# Editing an antibody Fv against a RinA family regulator

The target is a RinA family phage transcriptional regulator from Clostridia, possibly a single domain of it.

Target sequence: MRLEPGWAVKTLEHYLYNYYDEIRKLHNIKKNIIEASPSQFQEAGGGGINHMSNPTELKGIKLASNKDIIEKEKWLKVVKDVIKNAEIHDKLSGTKYFMLINKKYFDELCEDQICEELHIERATYYVWKREILMMGINLATAIGLIKYDDFLKKSKTDKIKAG

Starting heavy (HC) and light (LC) chains, each numbered sequentially: VH: EVKLVESGPELKKPGETVKISCKASGFTLTDYFMNWVKQAPGKGLKWMGWINPIYSVTTYADDFKGRFAFSLETSASTAYLQINNLKNEDTATYFCARSESPGFGMDYWGQGTTLTVSS VL: DIVMTQAPATLSVTPGDRVSLSCRASQSINHFLYWYQQKSHESPRLLLKYASILESGIPSRFSGSGSGSDFTLTINSVEPEDVGMYYCQNNYSSPSTFGGGTKLEIK

Co-folded model of the target and the binder:
């Protein structure tokens, strides 16, 4: 039984599996927007052009207002914070969440191999995986990637399945 | 502007204690991990560990468990490295460096604090 | 602990040369490798993230490649200001570990 919207778990796992690639894609997108203007746009900093916006400042506004870039940045921040919280949790509780993330999502090992390498039982693997994913769902909710209405739809779906 | 400014050089005798400071500006200290890195004269870089400001959770590399303590003064945006019972082998430059997470690189470094321990 | 091995220990070059510095990990570290430059009497400076992504403000003559356990830093046309030590760093697992460094010097 899922405790959260299924699309959100899929999206979170997409960014976990593709963390390096998505960082690289975002870097290239930003680089292409900035480098689309030749260096002559940098001369707009002359004192007599108060009516014309600085081209670099306009590109910064375009980058900041691009919904696709903003959403991608937010999801990448969620994954970064999951990794951070996993390692902190491991130090506090003696778990291996950080290594589970590395082996499952970055190395893409199968469940049996992960359990063997971490010296954990299959039941423990699913508990830890759920805890890691819930860290991400909570973080994504806190920064507005998941709305209250999405949980309302999830709740109606879960009531039907549980019934 | 992100900056990390460490305290000045230290000259100490074996058995003494030193406390090196690392003052952060241009960013919120509680959003980052503060790392400490040792570089003995003519040697490479050796990671000592990190401290997270929000949770006061520390990690020390094996060679730095015991005599070494990381701490924070969040109100002053300052991280500290304390070394107790100094030994000649502690002679080194000590860097503070921030990272967003243990799995990420150290993007800003202090200028280093040179410590000399001699009789 | 993951051991990081850099080669060569010292690399003497002429300005304009294309050079490559090797970094090997004792086990796979995926893409969690970082390159640093340390000039004489300075603190390290981050050059490359995730093995291949250039840090902001770093000249484009620097590039990185590799994944898993074998990594390369390339300087496609060495300049005199590139003299210094180059370190790779594992950030895949704790403890984080540095390679022994490669000294780049001008003939």
């Amino acid at each position: 039984m899922r405790l959260e919207p299924g699309w959100a778990v899929k999206t979170l796992e997409h960014y976990l599996y593709n963390y390096y690639d998505e960082i690289r894609k975002l870097h290239n997108i930003k680089k292409n927007i900035i480098e689309a203007s030749p260096s002559q746009f940098q001369e707009a900093g002359g004192g007599g052009i108060n009516h014309m916006s600085n081209p670099t400042e306009l590109k910064g506004i375009k980058l900041a207002s691009n919904k696709d870039i903003i959403e991608k940045e937010k999801w990448l921040k969620v994954v970064k914070d999951v990794i951070k919280n996993a390692e902190i949790h491991d130090k506090l509780s003696g778990t291996k969440y950080f290594m589970l993330i590395n082996k499952k999502y970055f190395d893409e090992l199968c469940e049996d191999q992960i359990c063997e390498e971490l010296h954990i039982e299959r039941a423990t693997y699913y508990v830890w995986k759920r805890e890691i994913l819930m860290m991400g769902i909570n973080l994504a909710t806190a920064i507005g990637l998941i709305k209250y209405d999405d949980f309302l739809k999830k709740s109606k779906t879960d009531k039907i399945k549980a019934g | 502007e992100v900056k990390l400014v460490e305290s000045g050089p230290e000259l100490k005798k074996p058995g003494e204690t030193v406390k090196i400071s690392c003052k952060a500006s241009g960013f919120t200290l509680t959003d980052y991990f503060m790392n400490w890195v040792k570089q003995a004269p003519g040697k490479g870089l050796k990671w000592m560990g990190w401290i997270n400001p929000i949770y006061s959770v520390t990690t020390y590399a094996d060679d730095f468990k015991g005599r070494f303590a990381f701490s924070l003064e969040t109100s002053a945006s300052t991280a500290y490295l304390q070394i107790n019972n100094l030994k000649n082998e502690d002679t080194a430059t000590y860097f503070c460096a921030r990272s967003e997470s243990p799995g990420f690189g150290m993007d800003y470094w202090g200028q280093g604090t040179t410590l000399t321990v001699s009789s | 602990d993951i051991v990081m091995t850099q080669a060569p220990a010292t690399l003497s070059v002429t300005p304009g040369d294309r050079v490559s510095l090797s970094c090997r990990a004792s086990q796979s570290i995926n893409h969690f490798l970082y390159w640093y430059q340390q000039k004489s009497h300075e603190s390290p400076r981050l050059l490359l993230k995730y093995a291949s992504i250039l840090e902001s403000g770093i000249p484009s003559r620097f590039s990185g490649s590799g994944s898993g356990s074998d990594f390369t830093l390339t300087i496609n046309s060495v300049e005199p200001e590139d003299v210094g030590m180059y370190y790779c760093q594992n950030n895949y697992s704790s403890p984080s570990t540095f390679g022994g460094g490669t000294k780049l010097e001008i003939k």

Every structure and binding outcome here is computed rather than measured.

## 1. HC G103A

HC G103 lies in CDR-H3, with no assignable contacts because the starting design lacks a reliable pose. How does G103A change binding?

Prediction: It boosts binding. HC A103 packs against target F98 and hydrogen-bonds to target E87 through its backbone. The methyl group may fill a small space and steady the loop. This mutant becomes the parent sequence, the best design so far, on which further edits are made.

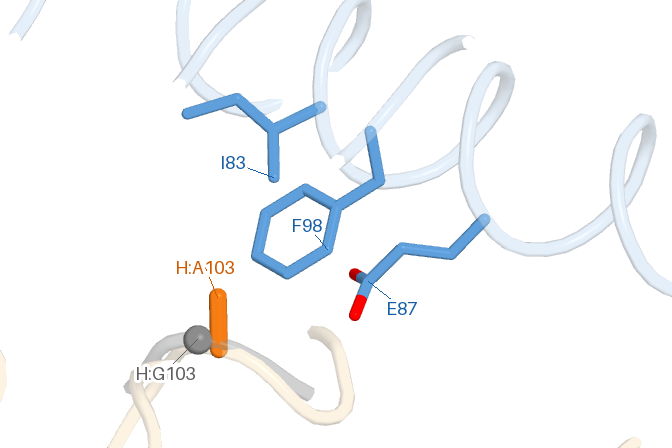
HC G103A near target I83, E87 and F98, with the old side chain gray, the new one orange and target residues blue. Only one of the repeated predictions is pictured each time, with dashes for its possible hydrogen bonds; the text follows the consensus of the predictions, so the two can differ.

## 2. LC H31K

LC H31, in CDR-L1, rests against target Y20. What's the verdict on lysine here?

Prediction: Unfavourable, with weaker binding. No dependable pose emerges, so the contacts cannot explain why lysine fares poorly in this background. The parent sequence stays.

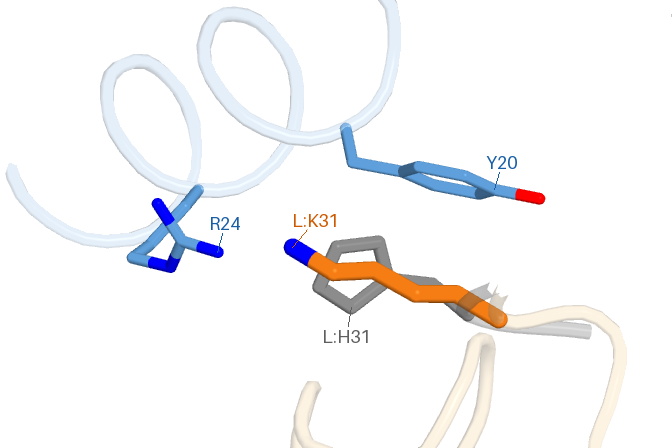
LC H31K with target Y20 and R24.

## 3. LC I53H

LC I53, in CDR-L2, packs against target I23, R24 and H27. Does the I53H mutant outperform the parent sequence?

Prediction: No, it underperforms badly, has no trustworthy pose and is dropped. A polar ring probably fits this helix face less well than a branched hydrocarbon.

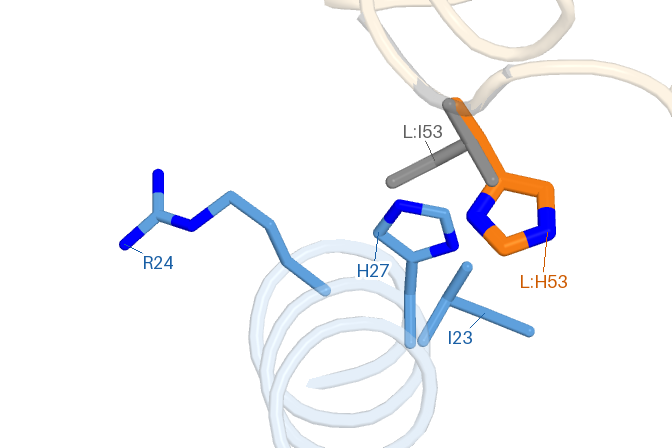
LC I53H laid onto the parent pose, with target I23, R24 and H27.

## 4. HC N52D, A103P and F104L with LC F32Q

HC N52, in CDR-H2, grazes target I88. HC A103 meets target E87 and F98, HC F104 packs against target Y19 and K80, and LC F32 leans on target F106. Do these edits together improve recognition?

Prediction: No, recognition worsens sharply. The pose becomes uncertain and the set is discarded. Proline cannot donate a backbone hydrogen bond and leucine lacks an aromatic face, but no single edit can be blamed.

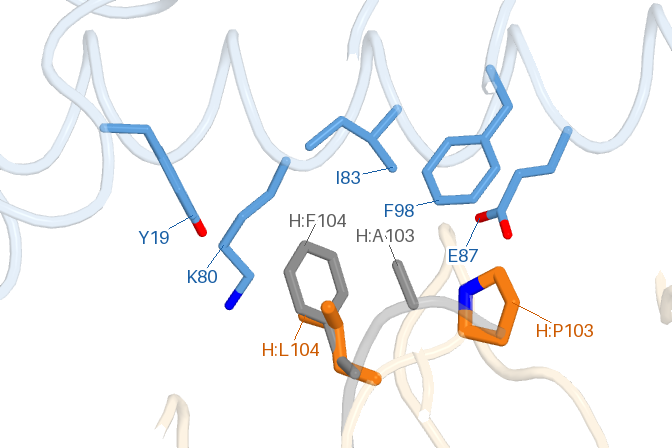
HC A103P and F104L laid onto the parent pose, with target Y19, K80, I83, E87 and F98.

## 5. LC L54I

LC L54, in CDR-L2, only brushes target H27. Could you say whether L54I is a favourable change?

Prediction: Neutral, neither favourable nor harmful. Isoleucine makes the same glancing contact, so the shifted branch probably matters little. The parent sequence keeps leucine.

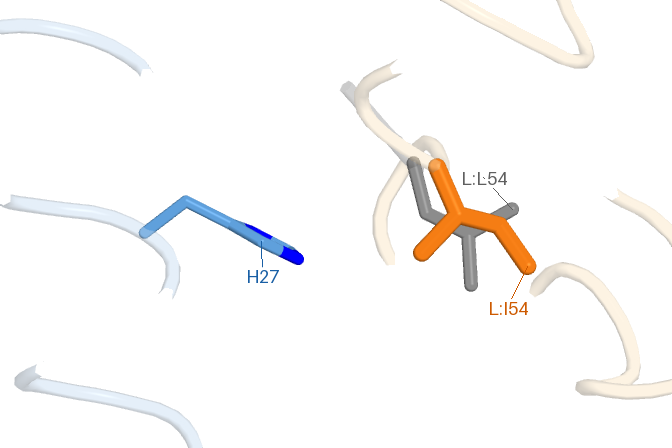
LC L54I beside target H27.

## 6. HC F33S

HC F33, in CDR-H1, lies against target K84 and I88. What does F33S do to binding?

Prediction: It leaves binding about as is. Serine makes no lasting contact, and HC Y55 loses target L92. However, HC N52 now packs against target I88, which may compensate. Phenylalanine stays.

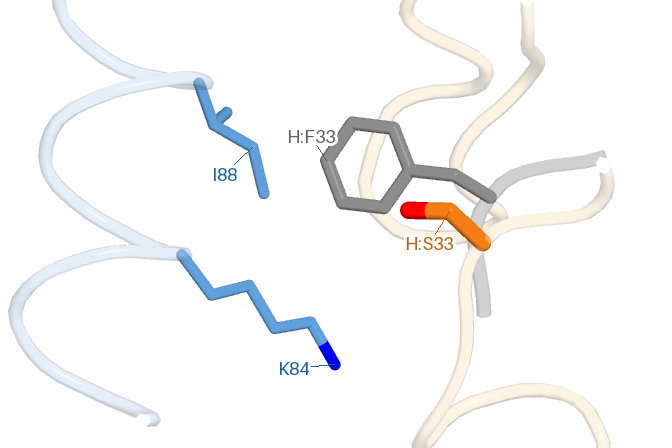
HC F33S with target K84 and I88.

## 7. HC Y55M, T59Q and F104G with LC Y92N

In CDR-H2, HC Y55 packs against target L92 and HC T59 hydrogen-bonds to target K91. HC F104 covers target Y19 and K80. In CDR-L3, LC Y92 rests on target M99 and N102 and hydrogen-bonds to target N102 and D107. What's the verdict on this combination?

Prediction: Very unfavourable, with much weaker binding and no credible pose. Removing so much aromatic surface probably costs packing, though the individual effects cannot be separated. None of the edits is kept.

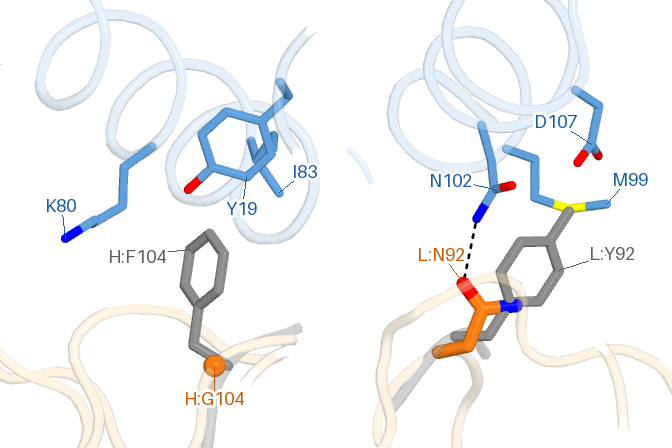
LC Y92N and HC F104G with target Y19, K80, I83, M99, N102 and D107.

## 8. HC A103W

HC A103 touches target F98, and its backbone bonds to target E87. Is it correct to say that A103W outperforms the parent sequence?

Prediction: No, it falls far short, without a reliable pose. A space that suits a methyl group is probably too tight for an indole ring. Alanine remains.

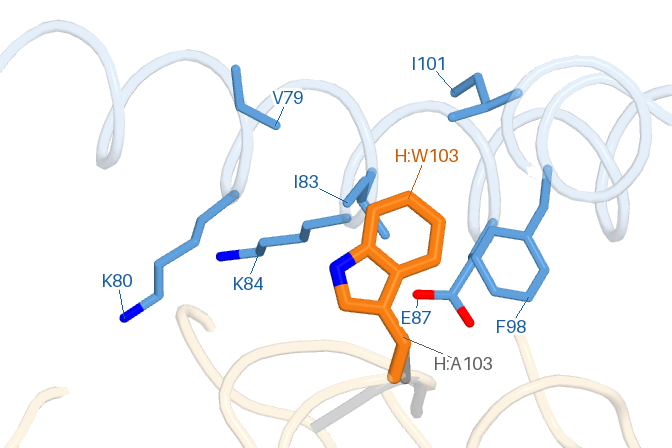
HC A103W laid onto the parent pose, with target residues including I83, E87 and F98.

## 9. HC S101W

HC S101, in CDR-H3, sits against target K84 and hydrogen-bonds to target E87. Does S101W confer improved recognition?

Prediction: No, recognition is far worse and the pose is unresolved. Tryptophan removes the hydroxyl and likely crowds the target helix. Serine is retained.

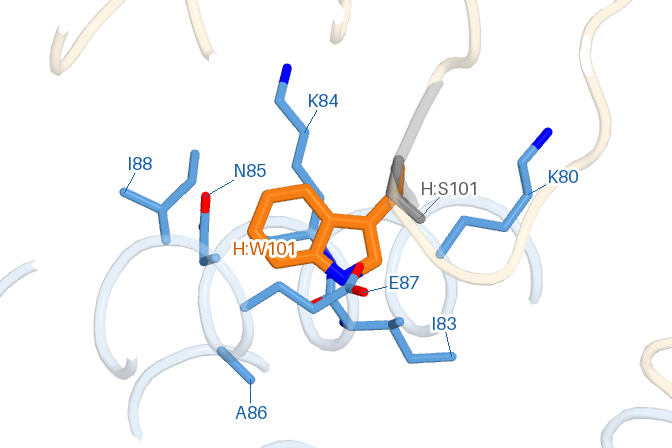
HC S101W laid onto the parent pose, with target residues including K84, E87 and I88.

## 10. HC N52Y

HC N52 makes only faint contact with target I88. Is N52Y a favourable change?

Prediction: Yes, favourable. Tyrosine packs against target K84 and I88 and hydrogen-bonds to that lysine. Its longer reach may help in this background. The mutant becomes the parent sequence.

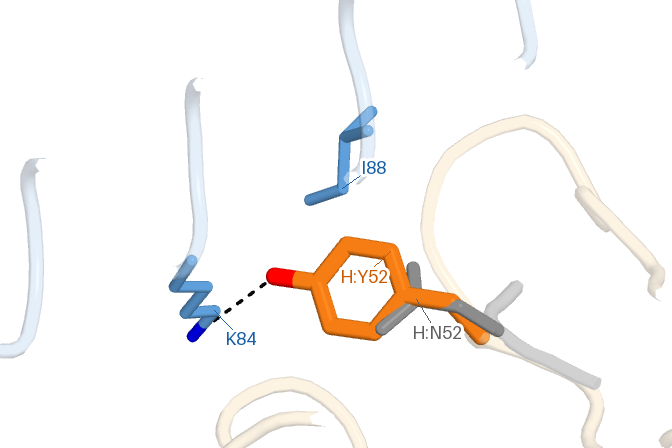
HC N52Y with target K84 and I88.

## 11. HC V57I

HC V57, in CDR-H2, packs against target K91 and L92. How does V57I affect binding?

Prediction: It boosts binding. The partners are unchanged, but the extra carbon may fit more snugly against the target's leucine and the hydrocarbon stem of its lysine. The edit is carried forward.

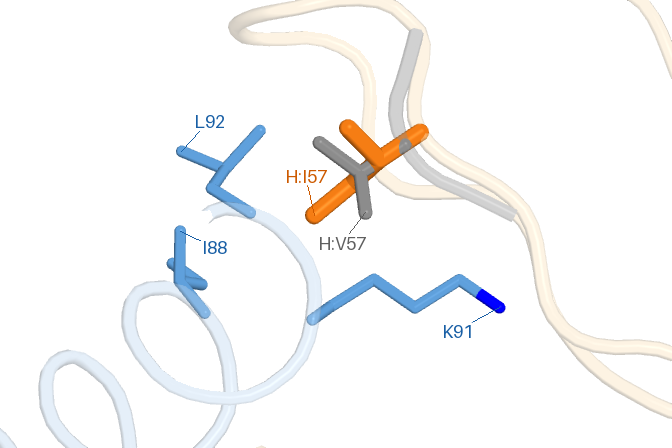
HC V57I with target I88, K91 and L92.

## 12. LC H31R

LC H31 still rests on target Y20. What's the verdict on arginine?

Prediction: Neutral, with binding essentially unchanged. Arginine keeps that contact. LC N30 gains a hydrogen bond to target D107 and LC F32 gains packing on target F98 and N102, while LC Y92 loses its backbone bond to target N102. These shifts may cancel, and the edit is not kept.

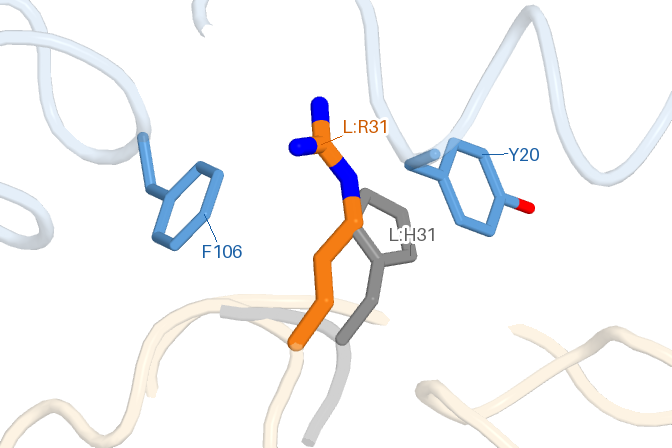
LC H31R with target Y20 and F106.

## 13. LC F32Q

LC F32, in CDR-L1, packs against target F106. Does F32Q on its own outperform the parent sequence?

Prediction: Yes, it does. Glutamine hydrogen-bonds to target N102, suggesting that an amide suits this spot better than a nonpolar ring. LC N30 also bonds to target D107, and HC W50 packs against target K91. This edit, so costly a set's member in mutant 4, now joins the parent sequence.

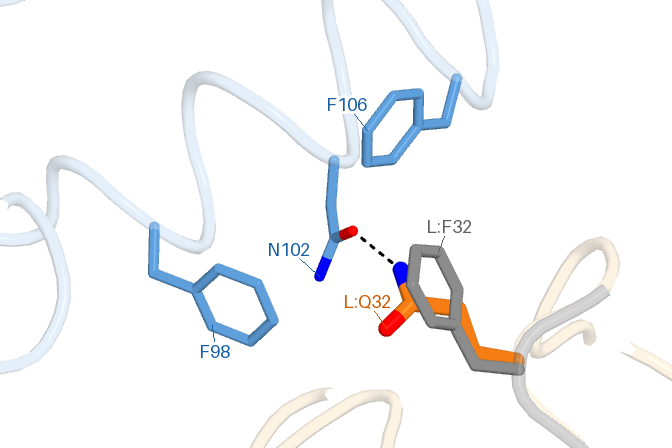
LC F32Q with target F98, N102 and F106.

## 14. HC Y52N

In the current parent sequence, HC Y52 packs against target K84 and I88. Does returning to asparagine improve recognition?

Prediction: No, recognition is about the same. Asparagine merely skims target I88, so the contacts do not explain the tie. Tyrosine may matter less after the intervening edits, but it stays.

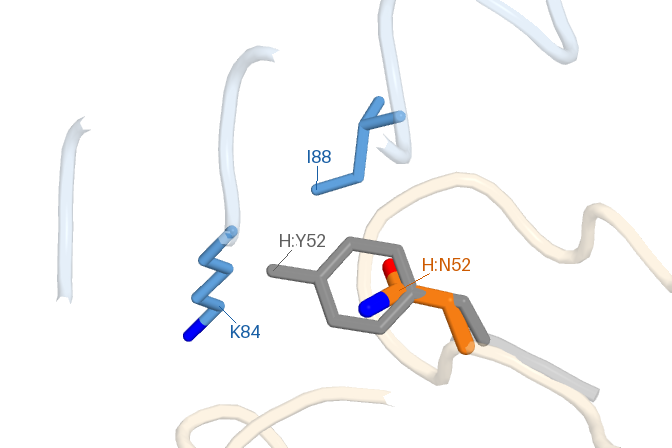
HC Y52N with target K84 and I88.

## 15. LC Y92F

LC Y92 packs against target M99 and N102, bonds to N102 through its backbone and also hydrogen-bonds to target D107. Would Y92F be a favourable change?

Prediction: No, strongly unfavourable. The antibody adopts a different pose, with LC F92 against target N138. Only a hydroxyl is removed, so its likely bond to target D107 appears to anchor the original pose. Tyrosine is kept.

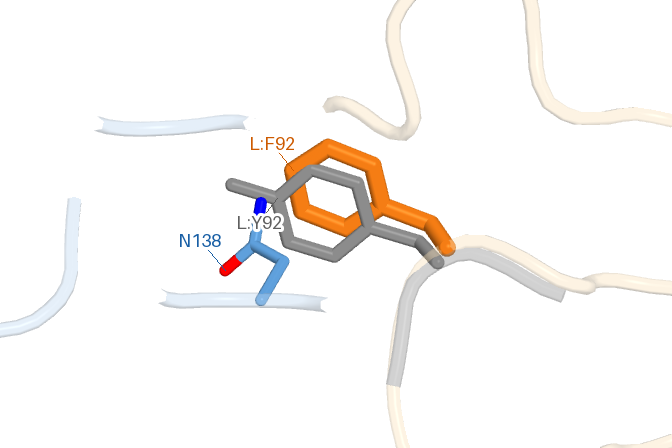
LC Y92F with target N138, the old binder laid onto the new pose.

## 16. HC S56G with LC H31K, L54P and S96Y

HC S56 (CDR-H2) and LC S96 (CDR-L3) have no stable target contacts. LC H31 rests on target Y20, and LC L54 grazes target H27. How do these edits change binding?

Prediction: Together they boost binding, and all enter the parent sequence. LC Y96 hydrogen-bonds to target E87, LC P54 packs against target H27, LC K31 keeps target Y20, and HC G56 makes no steady contact. The added contacts may help, but no edit can take sole credit. LC H31K, unfavourable in mutant 2, is at least tolerated here.

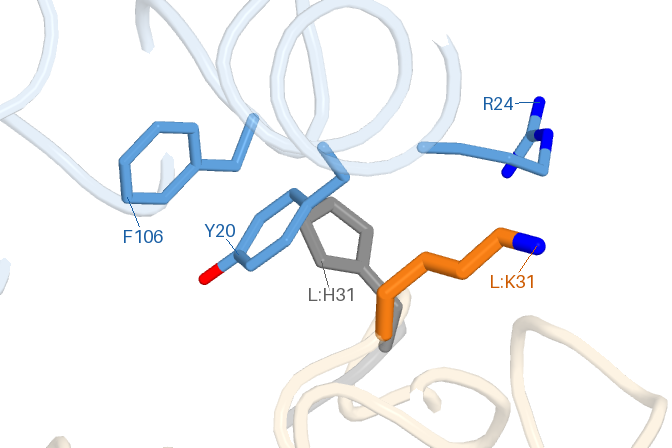
LC H31K with target Y20, R24 and F106.

## 17. LC P54G

LC P54 packs against target H27. What's the verdict on glycine?

Prediction: Neutral, with binding about unchanged. Glycine hardly reaches that histidine, suggesting that this contact contributes little. Proline stays.

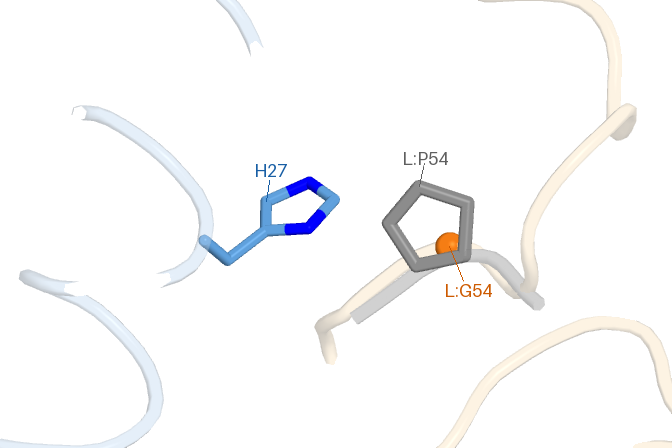
LC P54G beside target H27.

## The best design

Mutant 16 is the best overall, with a confidently modelled interface and far better predicted binding than the start. It carries HC N52Y, S56G, V57I and G103A, and LC H31K, F32Q, L54P and S96Y.

Final sequences: VH: EVKLVESGPELKKPGETVKISCKASGFTLTDYFMNWVKQAPGKGLKWMGWIYPIYGITTYADDFKGRFAFSLETSASTAYLQINNLKNEDTATYFCARSESPAFGMDYWGQGTTLTVSS VL: DIVMTQAPATLSVTPGDRVSLSCRASQSINKQLYWYQQKSHESPRLLLKYASIPESGIPSRFSGSGSGSDFTLTINSVEPEDVGMYYCQNNYSSPYTFGGGTKLEIK

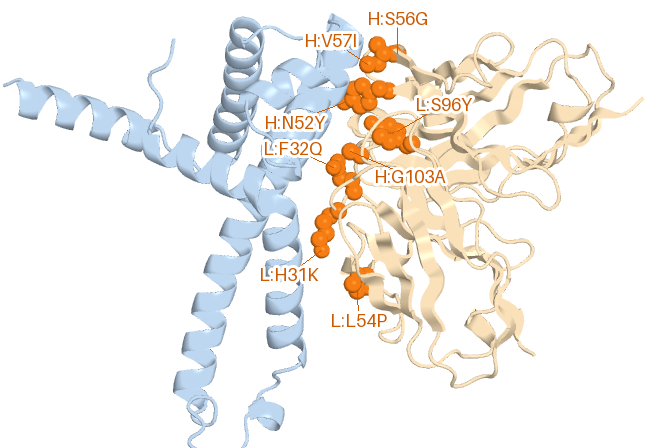
The final complex, with the target pale blue, the binder pale orange and side chains that differ from the start as orange spheres.

## What this target wants

The predictions favor small residues in CDR-H3 near target E87 and F98: serine at HC 101 to hydrogen-bond and alanine at HC 103 to pack. Alongside, HC F104 covers target Y19, K80 and I83, and HC E100 forms a salt bridge with target K80, though neither is tested alone.

Around target N102 and D107, they favor hydrogen-bonding side chains, especially tyrosine at LC 92 and glutamine at LC 32, supported by LC N30. Isoleucine is preferred at HC 57, against target K91, and at LC 53, against target R24 and H27. LC Y50 and Y96 add modelled hydrogen bonds to target Y19 and E87, respectively.

HC 33 and LC 54 appear tolerant, while effects at HC 52 and LC 31 depend on the surrounding sequence. The predictions argue against tryptophan at HC 101 or 103, histidine at LC 53, stripping several interface aromatics at once, and losing the LC Y92 hydroxyl.